Engineer: The target is a DUF393 domain-containing protein, or possibly one domain of it: MNKVYVDQNCSICSSYGEWISKQNNQLVIESHEMLSKQEYELDTLVFKTSSKNYYYSDAVIMSIASLGKFYKLIYILKIFPKKLRDYVYKVLSKNRYLFN

The starting antibody Fv, numbered sequentially along each chain, is: VH: EVQLQESGPSLVKPSQTLSLTCSVTGDSISSGFWSWIRKFPGNKLEYMGYITYNGEANYHPSLKSRISITRDTSKNQHYLQLSSVTTEDTATYYCANLELDYWGEGTLVTVSA VL: DIVLTQSPATLSVTPGDSVSLSCRASQSTGKYVHWYQQKSHESPRLLIKYDTKLESGIPSRFSGSGSGTDFTLSINSVETEDFGMYFCQQYYDGSITFGGGTKLEIK

Computed backbone of the complex, before any changes:
Amino acid sequence: MNKVYVDQNCSICSSYGEWISKQNNQLVIESHEMLSKQEYELDTLVFKTSSKNYYYSDAVIMSIASLGKFYKLIYILKIFPKKLRDYVYKVLSKNRYLFN
Amino acid sequence: EVQLQESGPSLVKPSQTLSLTCSVTGDSISSGFWSWIRKFPGNKLEYMGYITYNGEANYHPSLKSRISITRDTSKNQHYLQLSSVTTEDTATYYCANLELDYWGEGTLVTVSA
Amino acid sequence: DIVLTQSPATLSVTPGDSVSLSCRASQSTGKYVHWYQQKSHESPRLLIKYDTKLESGIPSRFSGSGSGTDFTLSINSVETEDFGMYFCQQYYDGSITFGGGTKLEIK
């Protein structure tokens, strides 16, 4: 069972959780409070599957790709190096509370 | 500011269903996780369960056969139902968010013949 | 499932004493512990989050420490408004677990 862990106090994060649960009602949305200390301190979206856990930009890409069909086009973002994608992710994430 | 308020009957007869309402103001329940907790005489806290964004509920294993947590997002309320109550279900019932930093005032429910 | 064992069950002290309240998990979960105070006729109040972080509005005489399976809430120089119940809590396996509580009472 795939799980997306979100910060419910972040408006953008809550909106993402709401959106993705509408796309797949078998995707479980969990609070980031359920993460280990190590994962919680990363301060990132976390996507967990039975085989692998994903963080930062990979969590976004893989959770969207898990919806299947045309959503798998999100894999094109993997053309960019992980360091670049995660840098962009972290810059956006640092400002996420401005939209609360 | 998020505020929570419990409401429902204060007296329930054994074998009946206890039904409580939590009214939430200051935030939408459709974007959060919402919990029920109870405190027994003798000052023991028991976490009962919570409801997620997509309406799924997670329950304490000892209550799983008799508990139901549901919601009505249009009223911004979530609900607790506990069936087949006994005098051992006498407690003060609280609603809270999953982070447990916002609590309702609590409502005492007595189960008595 | 985890069990959070709080000790002592009751702690009788005189105002001005410094005390430590213990919370022990039955196994290491890799999760933070959180601490709550509940006074008579009130709802529980969050005191300390994430093992050591003092919540806004909570007096600095409260502090938290510990790791692994052993966690401690300390109160430096207990005041009369501090008497009541204290609970530890952890998230585990999609659920929430409370400790059995420690009653802090006047000697």

Analyst: Every structure and outcome here is computed, not measured.

Engineer: What does light-chain G30→T + Y92→M do?

Analyst: The calculation favors it, and it becomes the parent. Position 30, in CDR-L1, keeps its backbone hydrogen bond with target K37, while M92 in CDR-L3 grazes target M34, where tyrosine had no steady contact. Light-chain D93 gains a salt bridge to target K3, but other contacts go, so neither substitution clearly earns the credit.

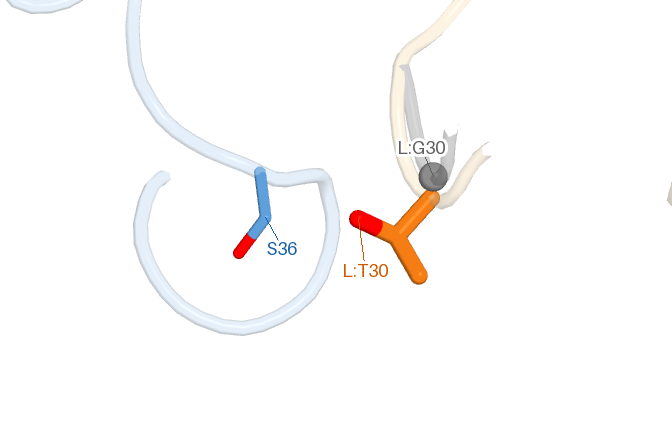
Light-chain G30→T near target S36, with old side chains gray, new ones orange and target residues blue. Only one of the repeated predictions is pictured each time, with dashes for its possible hydrogen bonds; only those that persist from model to model count as bonds in the text.

Engineer: And light-chain Y91→L + D93→T, in CDR-L3?

Analyst: That mutant ranks lower. Leucine still packs against target E33 and M34, but threonine gives up the salt bridge to target K3. Either the lost charge pair or the missing ring could be responsible.

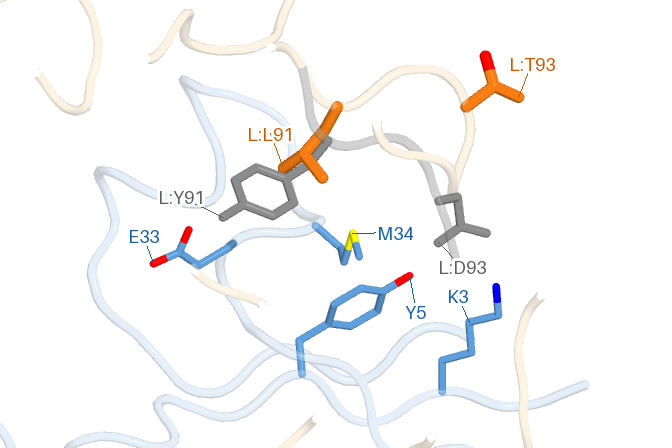
Light-chain Y91→L + D93→T with target K3, Y5, E33 and M34.

Engineer: What about light-chain Y32→K?

Analyst: Computed binding falls sharply. This CDR-L1 tyrosine lies against helical target residues K37 and Y40 and hydrogen-bonds to E41. With lysine, the complex cannot be placed reliably. It might pair with target E41 in principle, but it lacks the flat ring and brings positive charge near target K37.

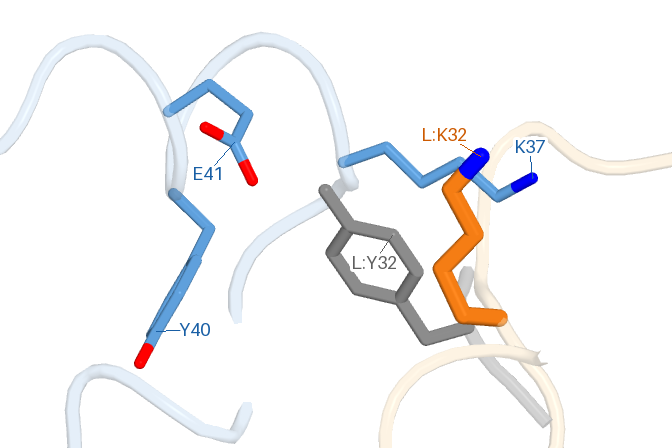
Light-chain Y32→K, laid onto the parent's pose, with target K37, Y40 and E41.

Engineer: How does light-chain Y50→H fare in CDR-L2?

Analyst: It is a predicted gain, and is carried forward. Histidine keeps the hydrogen bond to target E33 and the packing on Y40, losing the hydrogen bond to Y40. Heavy-chain E99 regains a hydrogen bond to target N9, while the salt bridge to target K3 disappears. The smaller ring may fit better, though the contacts don't establish that.

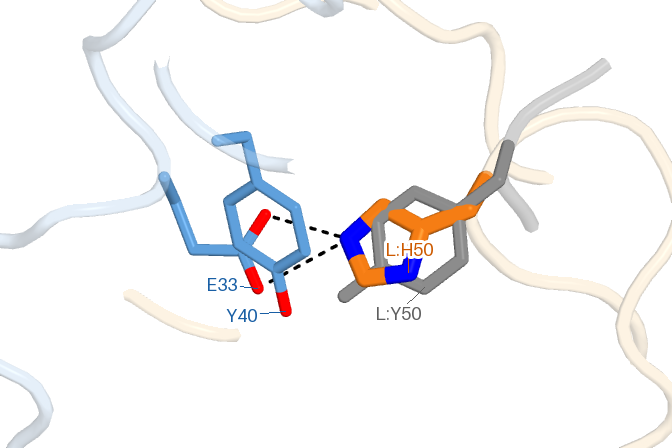
Light-chain Y50→H with target E33 and Y40.

Engineer: Suppose we take heavy-chain N54→D + light-chain Y32→R.

Analyst: The predicted effect is strongly negative, with no trustworthy docking. In the parent, N54 in CDR-H2 hydrogen-bonds to the backbone of target L27, and aspartate lacks its donor group. Arginine repeats the exchange of ring for positive charge at light-chain 32, which may be damaging enough alone.

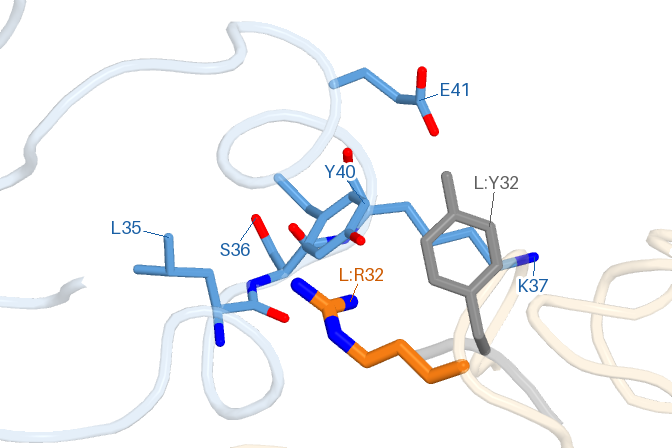
Light-chain Y32→R, laid onto the parent's pose, with target K37, Y40 and E41.

Engineer: What happens with heavy-chain Y53→A + light-chain Y91→L?

Analyst: Computed binding goes down. Y53, in CDR-H2, spans target V6, S14, G17, E18 and I29, between a helix and the strands, and hydrogen-bonds to S14. Alanine only brushes I29. That emptied space is a plausible cause, although L91, which again keeps its contacts, may contribute.

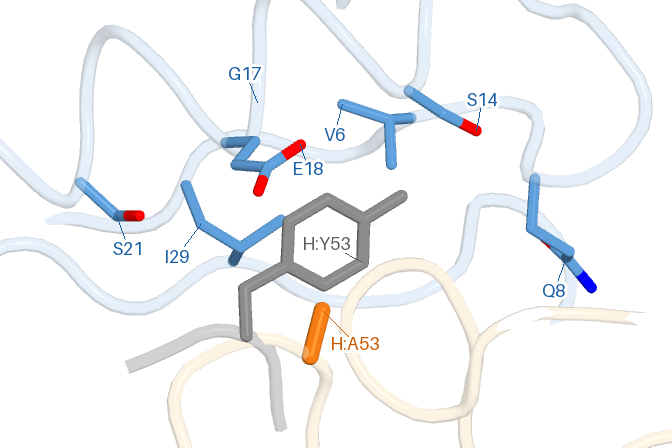
Heavy-chain Y53→A with target V6, S14, G17, E18 and I29.

Engineer: And heavy-chain S30→K + F33→H, in CDR-H1?

Analyst: The calculation disfavors it. Lysine, like serine, hardly reaches target E18. F33 covers target V6, Q8, I29, E30 and S31, whereas histidine packs only on E30 and hydrogen-bonds to the I29 backbone. A polar bond probably cannot replace that broad cover.

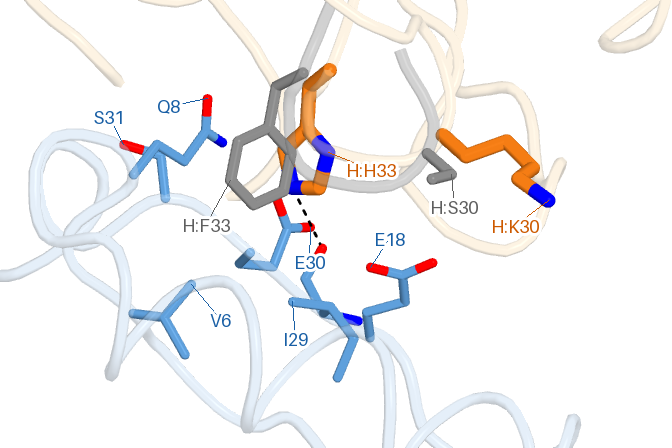
Heavy-chain S30→K + F33→H with target V6, Q8, E18, I29, E30 and S31.

Engineer: What comes of light-chain K31→N + M92→Y?

Analyst: It ranks higher and is the new parent. Asparagine in CDR-L1 keeps the hydrogen bond to the backbone of target M34 but sheds lysine's packing on L35 and S36. The restored Y92 only skims target M34, and light-chain I96 now packs there too. Removing positive charge near target K37 might help, but the substitutions aren't separated.

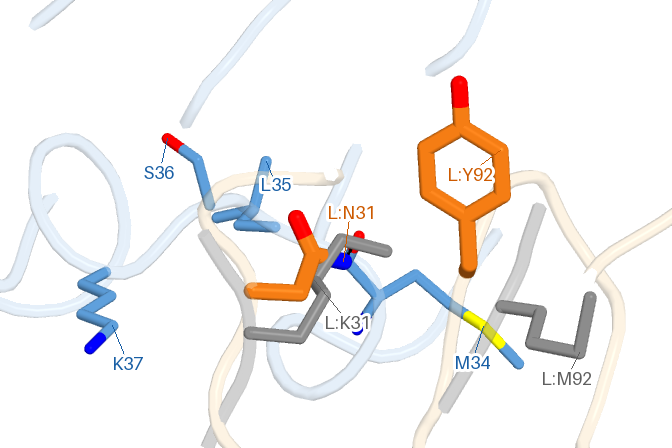
Light-chain K31→N + M92→Y with target M34, L35, S36 and K37.

Engineer: How about light-chain K49→M, in the framework?

Analyst: That is a large predicted loss. Both side chains make only glancing contact with target E33, yet heavy-chain F33 loses target V6 and S31, and heavy-chain E99 loses its bond to target N9. The lysine may offset the negative charges of heavy-chain E99 and target E33, which sit close together.

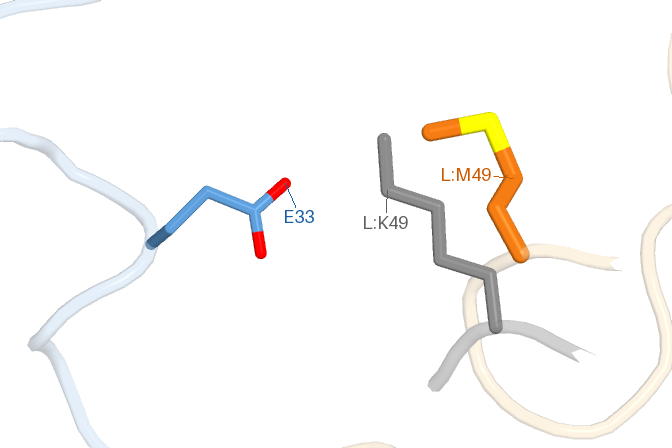
Light-chain K49→M with target E33.

Engineer: Where does light-chain T30→Q + H50→V land?

Analyst: It ranks lower than the parent. Glutamine preserves the backbone bond with target K37, as glycine and threonine do. Valine still packs on target Y40 but cannot hydrogen-bond to E33, the likelier source of the drop.

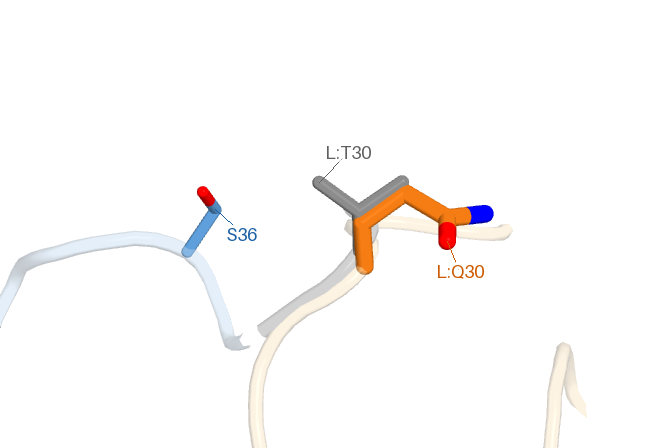
Light-chain T30→Q near target S36.

Engineer: And light-chain S95→P?

Analyst: It is heavily disfavored by the calculation, and no dependable pose emerges. The serine has only a faint contact with target M34, so contacts explain little. Proline restricts the backbone and removes its amide hydrogen, which could distort CDR-L3.

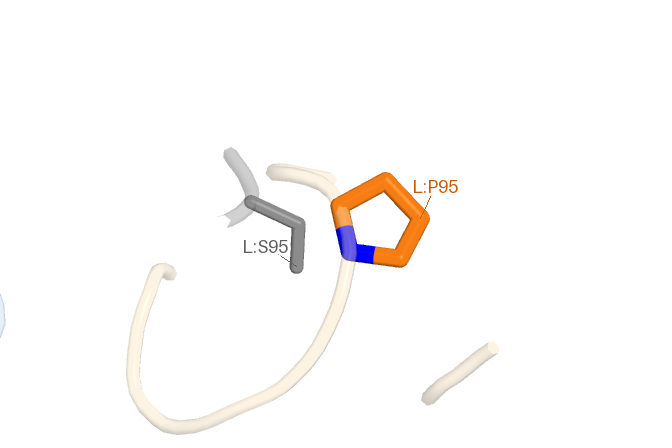
Light-chain S95→P, laid onto the parent's pose, with no target residue near enough to draw.

Engineer: What does heavy-chain F33→E + E99→T give?

Analyst: A steep predicted loss. Glutamate at 33 only grazes the patch phenylalanine covered, and puts an acid near target E30. Threonine in CDR-H3 removes the like-charge pairing with target E33, but also the hydrogen bonds to loop residues Q8 and N9. Both changes could hurt.

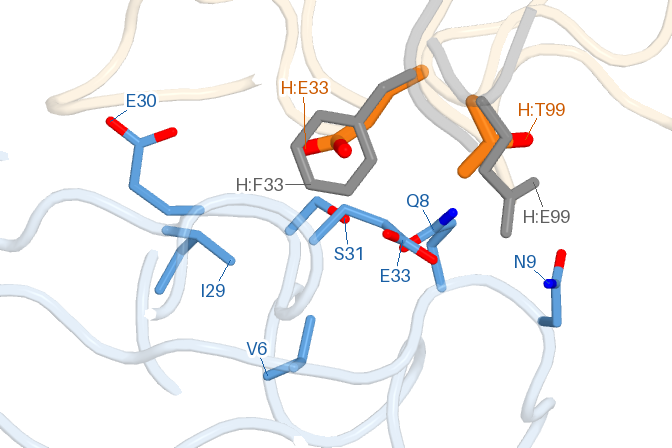
Heavy-chain F33→E + E99→T with target V6, Q8, N9, I29, E30, S31 and E33.

Engineer: Consider heavy-chain F33→T + light-chain D51→M.

Analyst: Computed binding goes far down. Threonine replaces the ring's packing with a hydrogen bond to target Q8. Methionine in CDR-L2 abandons the salt bridge to target K37 and finds no lasting partner. New contacts elsewhere evidently don't compensate.

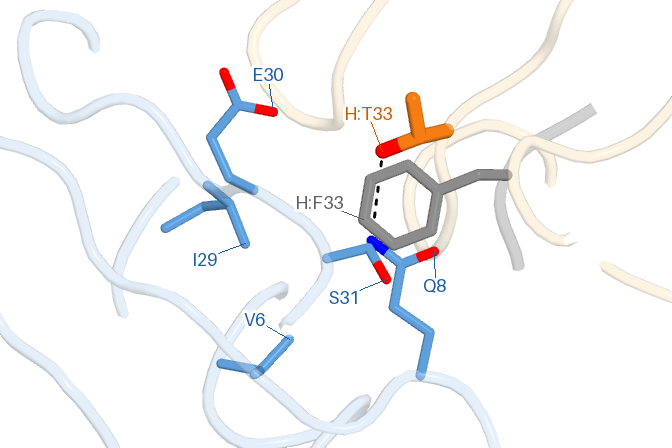
Heavy-chain F33→T with target V6, Q8, I29, E30 and S31.

Engineer: What about heavy-chain Y53→L + light-chain N31→Y?

Analyst: The ranking is essentially unchanged, so the parent stays. Leucine loses target V6 but still covers S14, G17, E18 and I29, suggesting that bulk matters more here than aromaticity. Tyrosine trades the bond to the target M34 backbone for packing on L35 and S36. The two effects could also cancel.

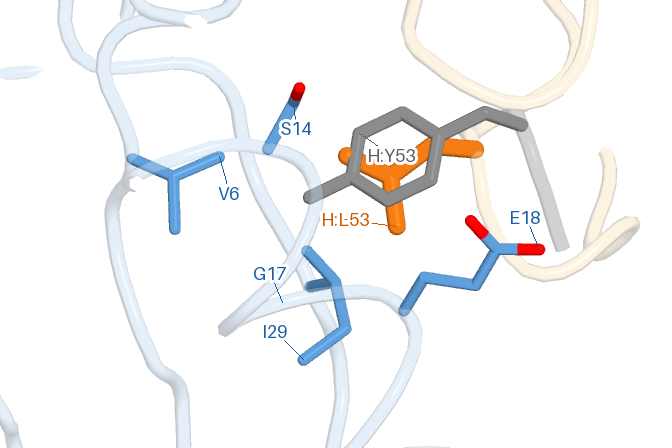
Heavy-chain Y53→L with target V6, S14, G17, E18 and I29.

Engineer: And moving a hydroxyl, with heavy-chain F33→Y + Y50→F?

Analyst: The predicted effect is sharply negative. Y33 loses target V6, keeps the other packing and hydrogen-bonds to the I29 backbone. F50, in CDR-H2, stays on target M34 but drops the hydrogen bond to E30. These modest contact changes don't readily explain so large a fall.

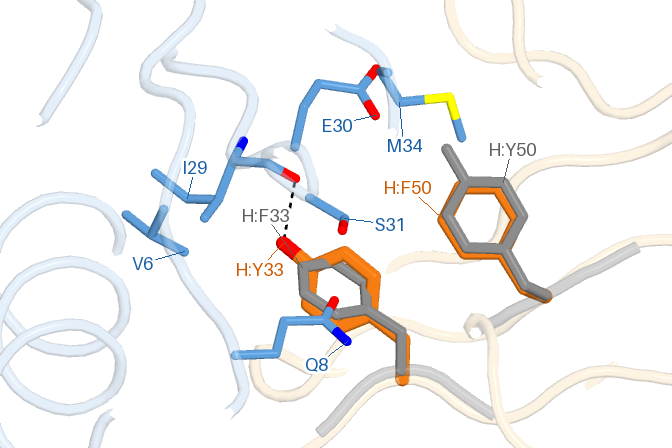
Heavy-chain F33→Y + Y50→F with target V6, Q8, I29, E30, S31 and M34.

Engineer: How does heavy-chain L98→S + light-chain H50→Y do?

Analyst: It ranks much lower. Serine in CDR-H3 exchanges leucine's packing on target S31 and M34 for a hydrogen bond to Q8, probably leaving a gap. Tyrosine hydrogen-bonds to target Y40 instead of E33. It undoes an earlier predicted gain, so serine need not bear all the blame.

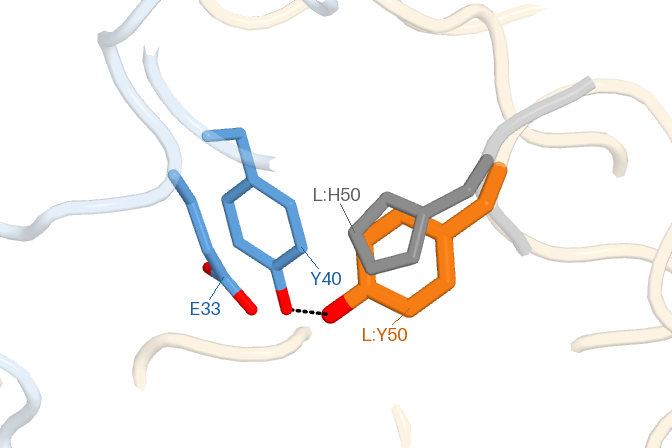
Light-chain H50→Y with target E33 and Y40.

Engineer: What about heavy-chain T52→Y + E56→N, in CDR-H2?

Analyst: Computed binding goes up, and both are kept. Tyrosine packs on target I29, which threonine scarcely reached. Position 56 stays peripheral, shifting from target N25 to S21. Heavy-chain N54 now hydrogen-bonds to the backbone of target E18 and packs on K22. Heavy-chain Y50 loses its bond to target E30, so that bond seems dispensable here. The added packing may drive the gain, but neither substitution is tested alone.

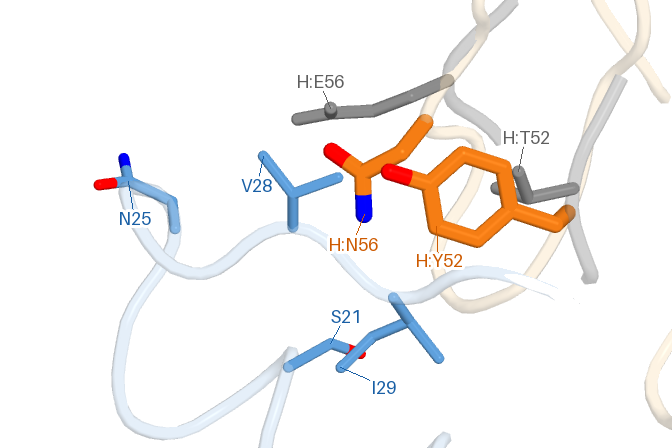
Heavy-chain T52→Y + E56→N with target S21, N25, V28 and I29.

Engineer: Which design is best overall?

Analyst: That mutant, which ranks far above the start and has a confidently predicted interface. It carries heavy-chain T52→Y + E56→N and light-chain G30→T + K31→N + Y50→H.

Its sequence is: VH: EVQLQESGPSLVKPSQTLSLTCSVTGDSISSGFWSWIRKFPGNKLEYMGYIYYNGNANYHPSLKSRISITRDTSKNQHYLQLSSVTTEDTATYYCANLELDYWGEGTLVTVSA VL: DIVLTQSPATLSVTPGDSVSLSCRASQSTTNYVHWYQQKSHESPRLLIKHDTKLESGIPSRFSGSGSGTDFTLSINSVETEDFGMYFCQQYYDGSITFGGGTKLEIK

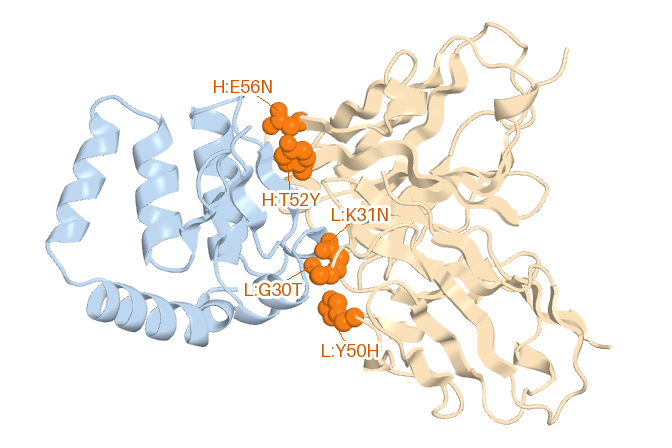
The final complex, with the target pale blue, the binder pale orange and side chains that differ from the start as orange spheres.

Engineer: So what does this target want from a binder?

Analyst: The predictions favor bulky cover around target V6 and I29: phenylalanine at heavy-chain 33, a large side chain at 53 and probably tyrosine at 52. Heavy-chain L98 adds packing, while N54 and E99 supply hydrogen bonds.

Along the target's E33 to E41 stretch, they favor light-chain Y32 against K37, Y40 and E41, histidine at light-chain 50 bonding to E33, and light-chain D51 pairing with K37. Light-chain Y91 and K49 look worth keeping, despite the lysine's minimal contact.

They disfavor positive residues at light-chain 32, proline at light-chain 95 and trading broad packing for an isolated hydrogen bond. Every mutant that replaces heavy-chain F33 ranks lower, though each also carries another substitution.